Shaping a nanobody against a HicA family toxin

The target is a HicA family addiction module toxin from the Parcubacteria group, possibly one domain of it: MSRSARITIADCSYQILIRIAKQCGFTLFEGRKHCKVKTRDGRFVTTIPRHNRVKRETARSIIDAMNASGASIRYS

The starting binder is a nanobody of 121 residues: QVQLQESGGGLVQAGGSLRLSCAASGTTISRAILGWYRQAPGKEREFVAAIDSDGDTDYADSVKGRFTISRDNAKNTVYLQMNSLKPEDTAVYYCAVYLRSRRTGVFKDYWGQGTQVTVSS

In silico complex, binder last:
């Protein structure tokens, strides 16, 4: 069920990361400060902070977590 | 070495209550995401409840209004209060701890061995 995606890390936003997580088949649960990313069977993957611009290291860690859980997201 | 020990399971009549506990050692849970999952015989493990470090909770539809997850960071323990139990709640209940690595940012999951809950009619 892995899905491929491409992202430019320098331009990551909450909205872009949400779209990529949905594209890759993860389910999303909104919280007050973060969206939680889970696999279809309910296993927790990571959180995505609600920021217009997500810091590069944070975006990379989010993408790496999704890739460790079966996604194939390329970034630059 | 992270270890998780569940307790509080047992046999209870339908309509009754149980409180599950999961004590963690080898790490602190204050920044962790905590969860409870269950697995009935012949079925896949399913999500029950989760609580994050800010106290935000999430529940499976089948347990909303009946089950409450909570955390006590001082005791390094997560709880599941189960009220109005039904025979359908019969399962092995597992606690899960999700910790973010500061180096990689990836969450690592840790699981207990499970505790049996049996609800008789």
């Amino acid at each position: 069920m892995s899905r491929s995606a491409r992202i430019t890390i320098a331009d990551c936003s909450y909205q872009i990361l949400i779209r990529i997580a949905k594209q890759c088949g993860f389910t999303l649960f909104e919280g007050r400060k973060h969206c939680k990313v889970k696999t279809r069977d309910g296993r927790f993957v990571t959180t995505i902070p609600r920021h217009n611009r997500v810091k590069r290291e944070t975006a990379r860690s989010i993408i790496d977590a999704m890739n460790a859980s079966g996604a194939s997201i390329r970034y630059s | 070495q992270v270890q998780l020990q569940e307790s509080g399971g047992g046999l209870v009549q339908a309509g009754g209550s149980l409180r599950l506990s999961c004590a963690a050692s080898g790490t602190t849970i204050s920044r962790a995401i905590l969860g409870w999952y269950r697995q009935a015989p012949g079925k896949e493990r399913e999500f029950v409840a989760a609580i994050d470090s800010d106290g935000d909770t999430d529940y499976a539809d089948s347990v909303k209004g009946r089950f409450t997850i909570s955390r006590d960071n001082a005791k390094n323990t997560v709880y599941l209060q189960m009220n109005s139990l039904k025979p359908e709640d019969t399962a092995v209940y597992y606690c899960a701890v999700y910790l973010r690595s500061r180096r990689t940012g990836v969450f690592k999951d840790y699981w207990g061995q499970g505790t049996q809950v049996t609800v008789s009619s």

The site spans the target's strand residues Phe29, Lys36, Lys38 and Val45 to Thr47, loop residues Asp41 to Phe44 and Lys55, and helix residues Glu57, Thr58, Ser61 and Ile62. Numbering is sequential along each chain, with no antibody scheme. All structures and outcomes here are model predictions, untested by experiment. Each round makes one substitution in the template, the best binder so far.

Round one changes Asp58 to Phe in CDR2, where the aspartate rests against the target's Phe29 and forms a salt bridge with Lys38. Predicted affinity is lower. No reliable binding pose emerges, perhaps because an aromatic ring cannot replace the charge pairing.

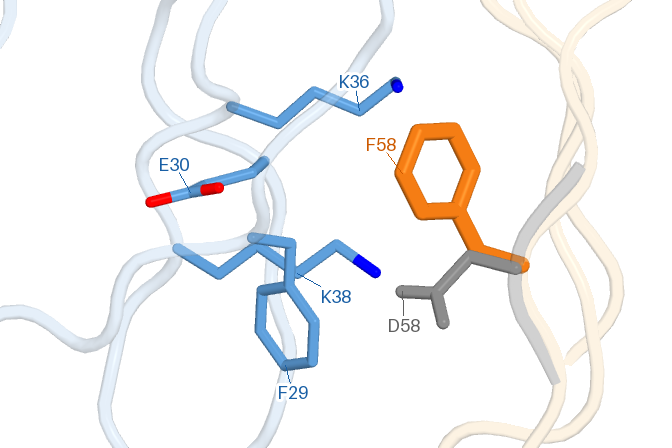
Asp58 to Phe, overlaid on the earlier pose near the target's Phe29, Lys36 and Lys38, with the old side chain gray, the new one orange and target residues blue. These views use one predicted model apiece and draw its polar contacts as dashes; only those that persist from model to model count as bonds in the text.

Round two takes Asp109 to Leu, at a CDR3 position that pairs with the target's Arg43. The result is lower predicted affinity and an uncertain pose. Leucine is similar in shape but uncharged, so the lost salt bridge is the likely cost.

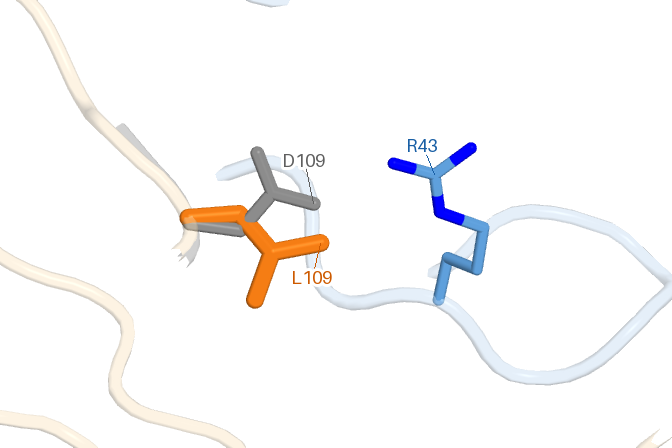
Asp109 to Leu, overlaid on the earlier pose beside the target's Arg43.

Next comes Asp52 to Pro in CDR2. The aspartate lies against the target's Lys36 and pairs with its charge. Predicted affinity falls, and the model cannot place the binder with confidence. Proline removes the charge and restricts the backbone, and either could matter.

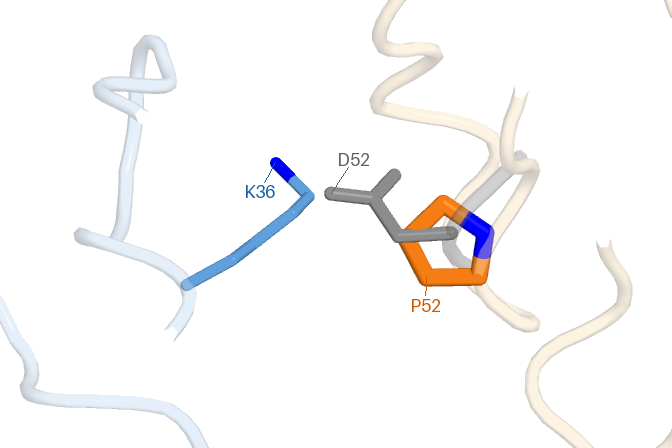
Asp52 to Pro, with the target's Lys36.

Round four changes Phe107 to Trp in CDR3, where the ring sits on the target's Phe44 and Thr46. Predicted affinity is higher, and this becomes the template. Tryptophan keeps both contacts and reaches Thr47, although the binder's Tyr37 stops packing against the target's Gly42. Engaging more of the strand probably explains the gain.

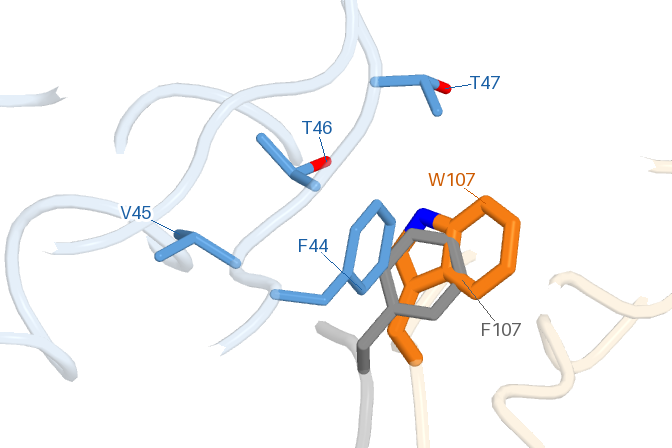
Phe107 to Trp, with the target's Phe44 to Thr47.

Round five tries Asp54 to Gln, at a CDR2 residue whose backbone hydrogen bonds to the target's Arg32. The variant has lower predicted affinity and no dependable pose. Glutamine could offer the same backbone bond, so the contacts leave this unexplained.

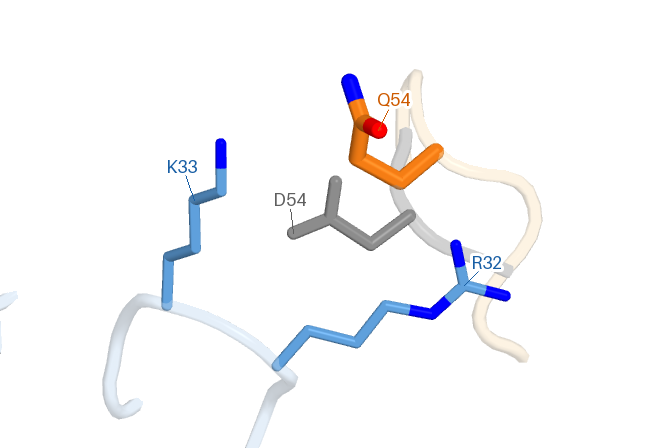
Asp54 to Gln, with the target's Arg32 and Lys33.

Round six makes Asp56 to Ser. This CDR2 aspartate holds the target's Arg32 through packing, a salt bridge and a hydrogen bond to its backbone. Predicted affinity is far lower, with the pose unresolved. Serine is short and neutral, and presumably cannot sustain that grip.

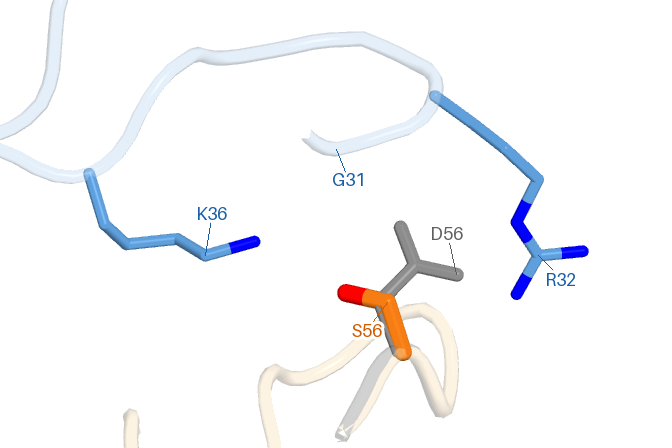
Asp56 to Ser, overlaid on the earlier pose near the target's Gly31, Arg32 and Lys36.

In round seven, Asp52 to Glu lengthens the side chain that pairs with the target's Lys36. Predicted affinity drops steeply, and no convincing pose is found. The charge is unchanged, so together with the proline result this suggests that the position needs aspartate's particular geometry.

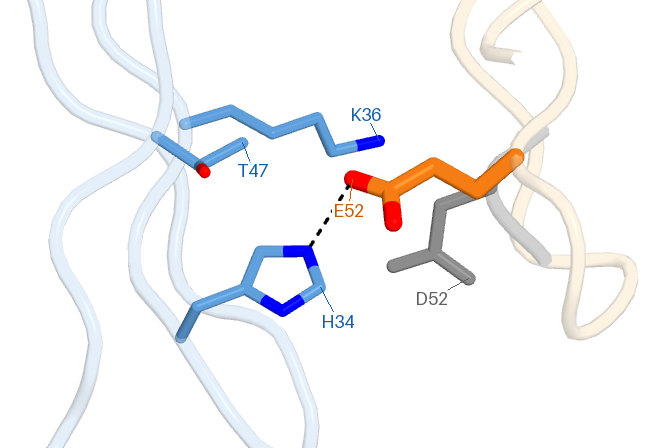
Asp52 to Glu, with the target's His34, Lys36 and Thr47.

Round eight tests Asp58 to Ile, again at the residue touching the target's Phe29 and Lys38. Much lower predicted affinity follows, without a trustworthy pose. Both hydrophobic replacements do poorly, which suggests that the salt bridge matters more than greasy contact with Phe29.

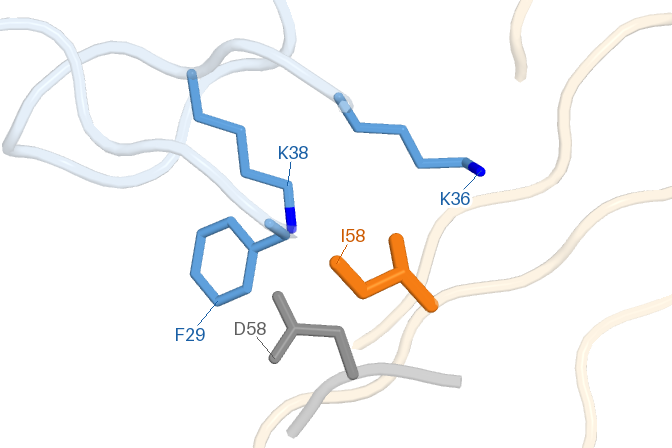
Asp58 to Ile, with the target's Phe29, Lys36 and Lys38.

Round nine changes Ala50 to Asp in CDR2, where alanine only grazes the target's Lys38. Predicted affinity comes out higher, and the substitution joins Trp107 in the template. Asp50 lies against Lys36 and forms salt bridges with both lysines, while the binder's Asp58 takes over from Asp52 in pairing with Lys36. An extra carboxylate likely suits this positively charged patch.

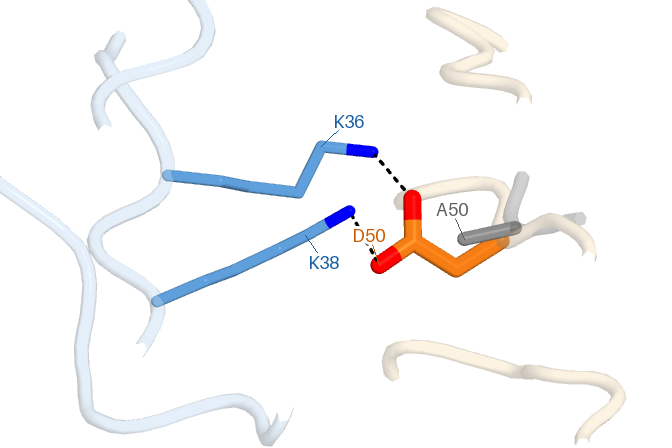
Ala50 to Asp, with the target's Lys36 and Lys38.

Round ten tries Asp54 to Glu, at the residue whose backbone bonds to the target's Arg32. Predicted affinity is about the same, so the template stays. The bond survives, and glutamate adds contact with the target's Lys33, apparently to little benefit.

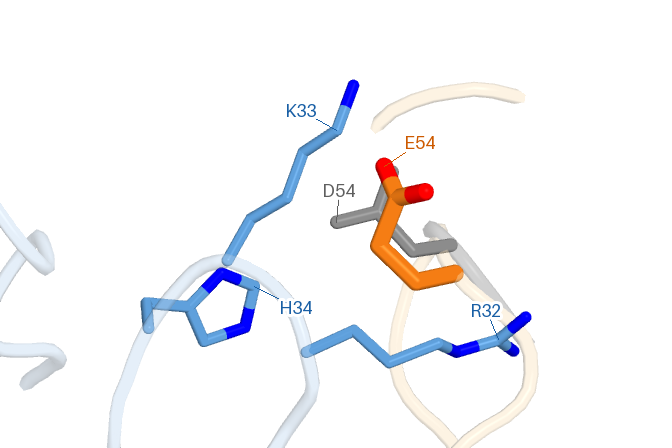
Asp54 to Glu, with the target's Arg32, Lys33 and His34.

Round eleven repeats Asp54 to Gln on the template containing Asp50, starting from the same backbone bond to the target's Arg32. Predicted affinity hardly moves, and Asp54 is kept. Like glutamate, glutamine preserves the bond and touches Lys33. The contrast with round five suggests that a substitution's effect can depend on the surrounding design.

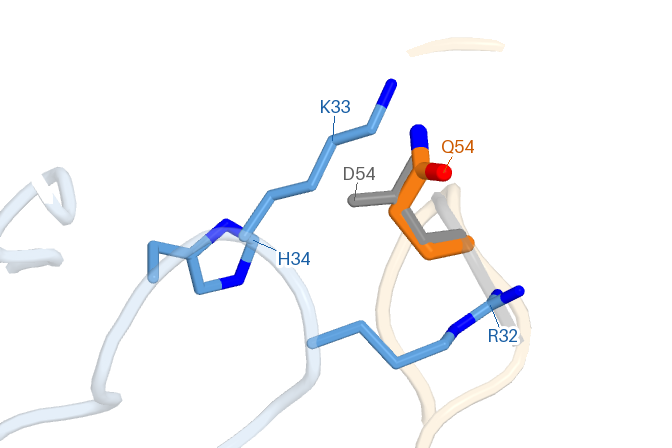
Asp54 to Gln, with the target's Arg32, Lys33 and His34.

Round twelve changes Trp107 to Gln. In this template, tryptophan lies on the target's Phe44 and Thr46 and hydrogen bonds to the latter. The substitution gives higher predicted affinity and is carried forward. Glutamine gives up Phe44 but keeps both interactions with Thr46, bonds to the backbone of Val45, and uses its own backbone to bond to Ser61.

The binder's Arg100 also gains hydrogen bonds to the target's Thr46 and the Thr47 backbone, plus contact with Thr58. Meanwhile, the binder's Tyr37 loses its hydrogen bond to the target's Gly42, and Asp54 and Asp56 lose theirs to Arg32. The richer polar network around CDR3 seems to outweigh these losses. Unlike phenylalanine, both tryptophan and glutamine have side chains that can donate a hydrogen bond, which may be what this position rewards.

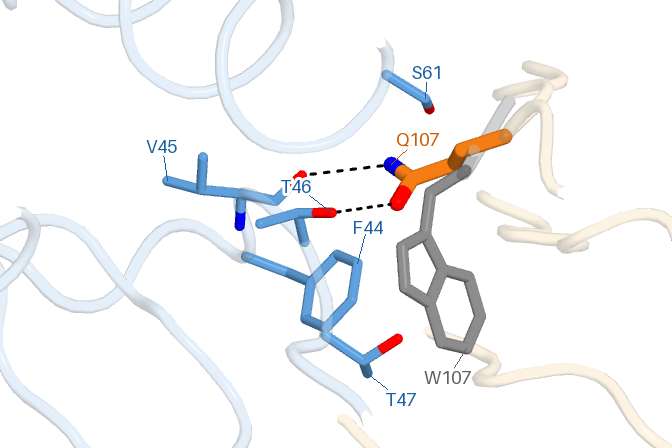
Trp107 to Gln, with the old binder overlaid on the new pose near the target's Phe44 to Thr47 and Ser61.

Round thirteen revisits Asp54 to Gln, now that the aspartate has no stable contact with the target. Predicted affinity is essentially unchanged, and so is the template. Glutamine merely brushes the target's Arg32 and Lys33, consistent with a position at the edge of this interface.

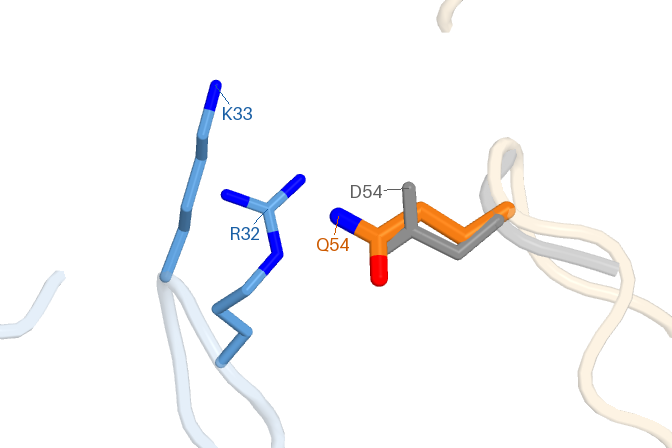
Asp54 to Gln, with the target's Arg32 and Lys33.

Round fourteen makes Gly105 to Pro in CDR3, where glycine lightly touches the target's Glu57, Thr58 and Ser61. Predicted affinity is lower. Proline presses against Glu57, while the binder's Arg100 loses its hydrogen bond to Ser61. The ring may disturb how the loop meets the helix.

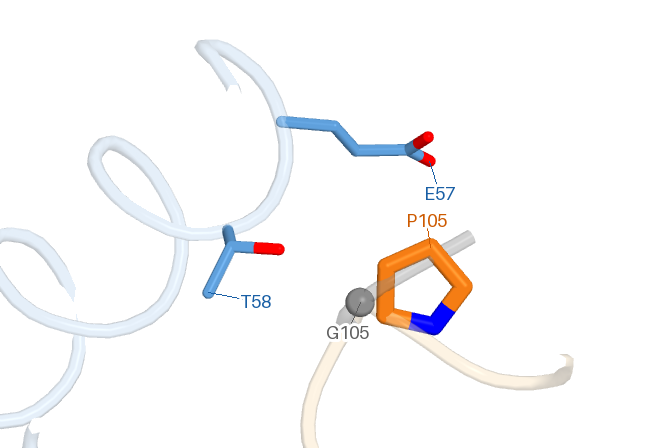
Gly105 to Pro, with the target's Glu57 and Thr58.

Round fifteen takes the same glycine, with its faint helix contacts, from Gly105 to His. The model predicts lower affinity. Histidine meets the target's Glu57 and its backbone bonds to Ser61, but the binder's Gln107 loses its own bond there, and Ile33 leaves the target's Lys36. New contacts from the binder's Asp54, Asp56 and Asp58 apparently do not compensate.

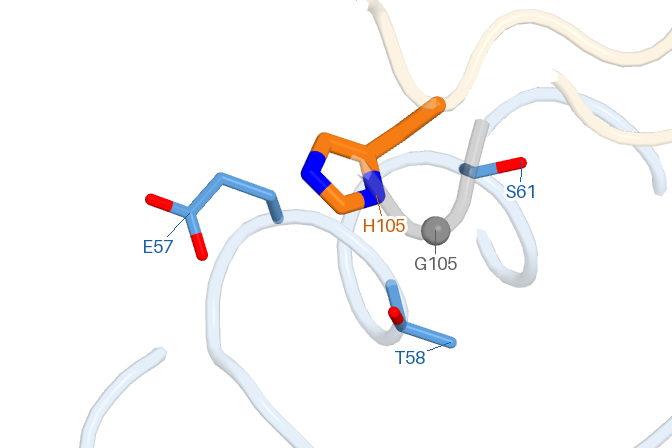
Gly105 to His, with the target's Glu57, Thr58 and Ser61.

Round sixteen tries Gly105 to Tyr at that lightly touching position. Predicted affinity declines, leaving glycine in place. Tyrosine makes the same contacts as histidine, with the same losses, and the binder's Tyr37 also leaves the target's Arg43, though Phe47, Asp50 and Asp54 gain contacts. All three replacements meet Glu57 and displace an existing bond to Ser61, suggesting that the loop fits best with glycine's small size and flexibility.

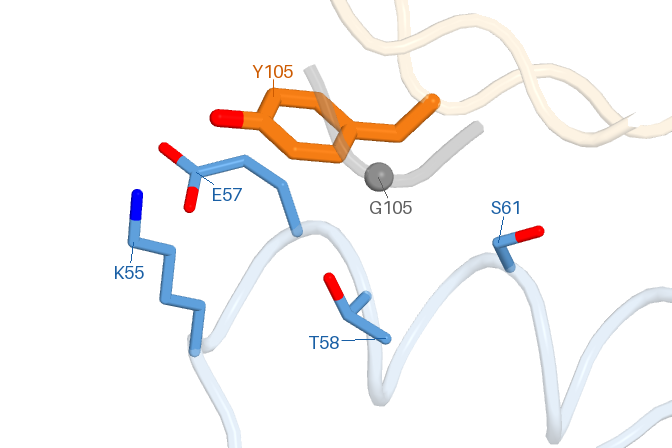
Gly105 to Tyr, with the target's Lys55, Glu57, Thr58 and Ser61.

The best design overall comes from round twelve and carries Ala50 to Asp and Phe107 to Gln: QVQLQESGGGLVQAGGSLRLSCAASGTTISRAILGWYRQAPGKEREFVADIDSDGDTDYADSVKGRFTISRDNAKNTVYLQMNSLKPEDTAVYYCAVYLRSRRTGVQKDYWGQGTQVTVSS

Its predicted affinity is far higher than that of the starting nanobody, with moderate confidence in the modelled interface.

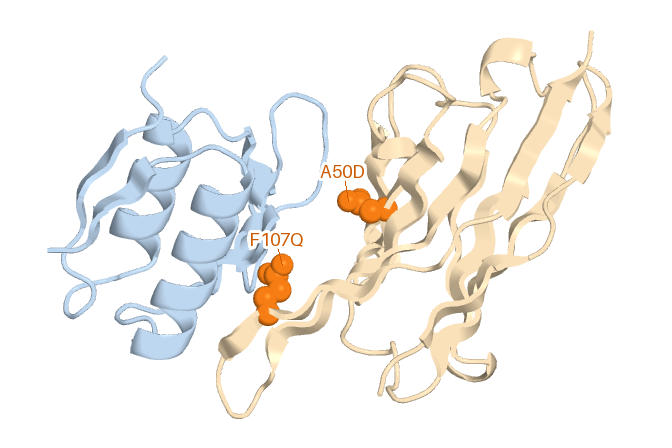
The final complex, with the target pale blue, the binder pale orange and the changed side chains as orange spheres.

The predictions favor a binder that meets the target's lysines with aspartates: Asp50 and Asp58 for Lys38, and Asp52 for Lys36. The target's Phe44 takes hydrophobic contact from the binder's Ile33 and Tyr98, with framework residues Tyr37 and Phe47 covering the adjoining loop. The target's Val45 to Thr47 and Ser61 favor hydrogen bonding partners, supplied by Gln107 and Arg100, while the backbone of the binder's Arg103 bonds to the target's Lys55.

The predictions disfavor hydrophobic residues at binder positions 58 and 109, proline or glutamate at 52, serine at 56, and rings in place of Gly105. Asp56 and Asp109 were tested only in early templates and are not among the final contacts, so the case for keeping them is less direct. Position 54 tolerates substitution in later templates but offers no predicted gain.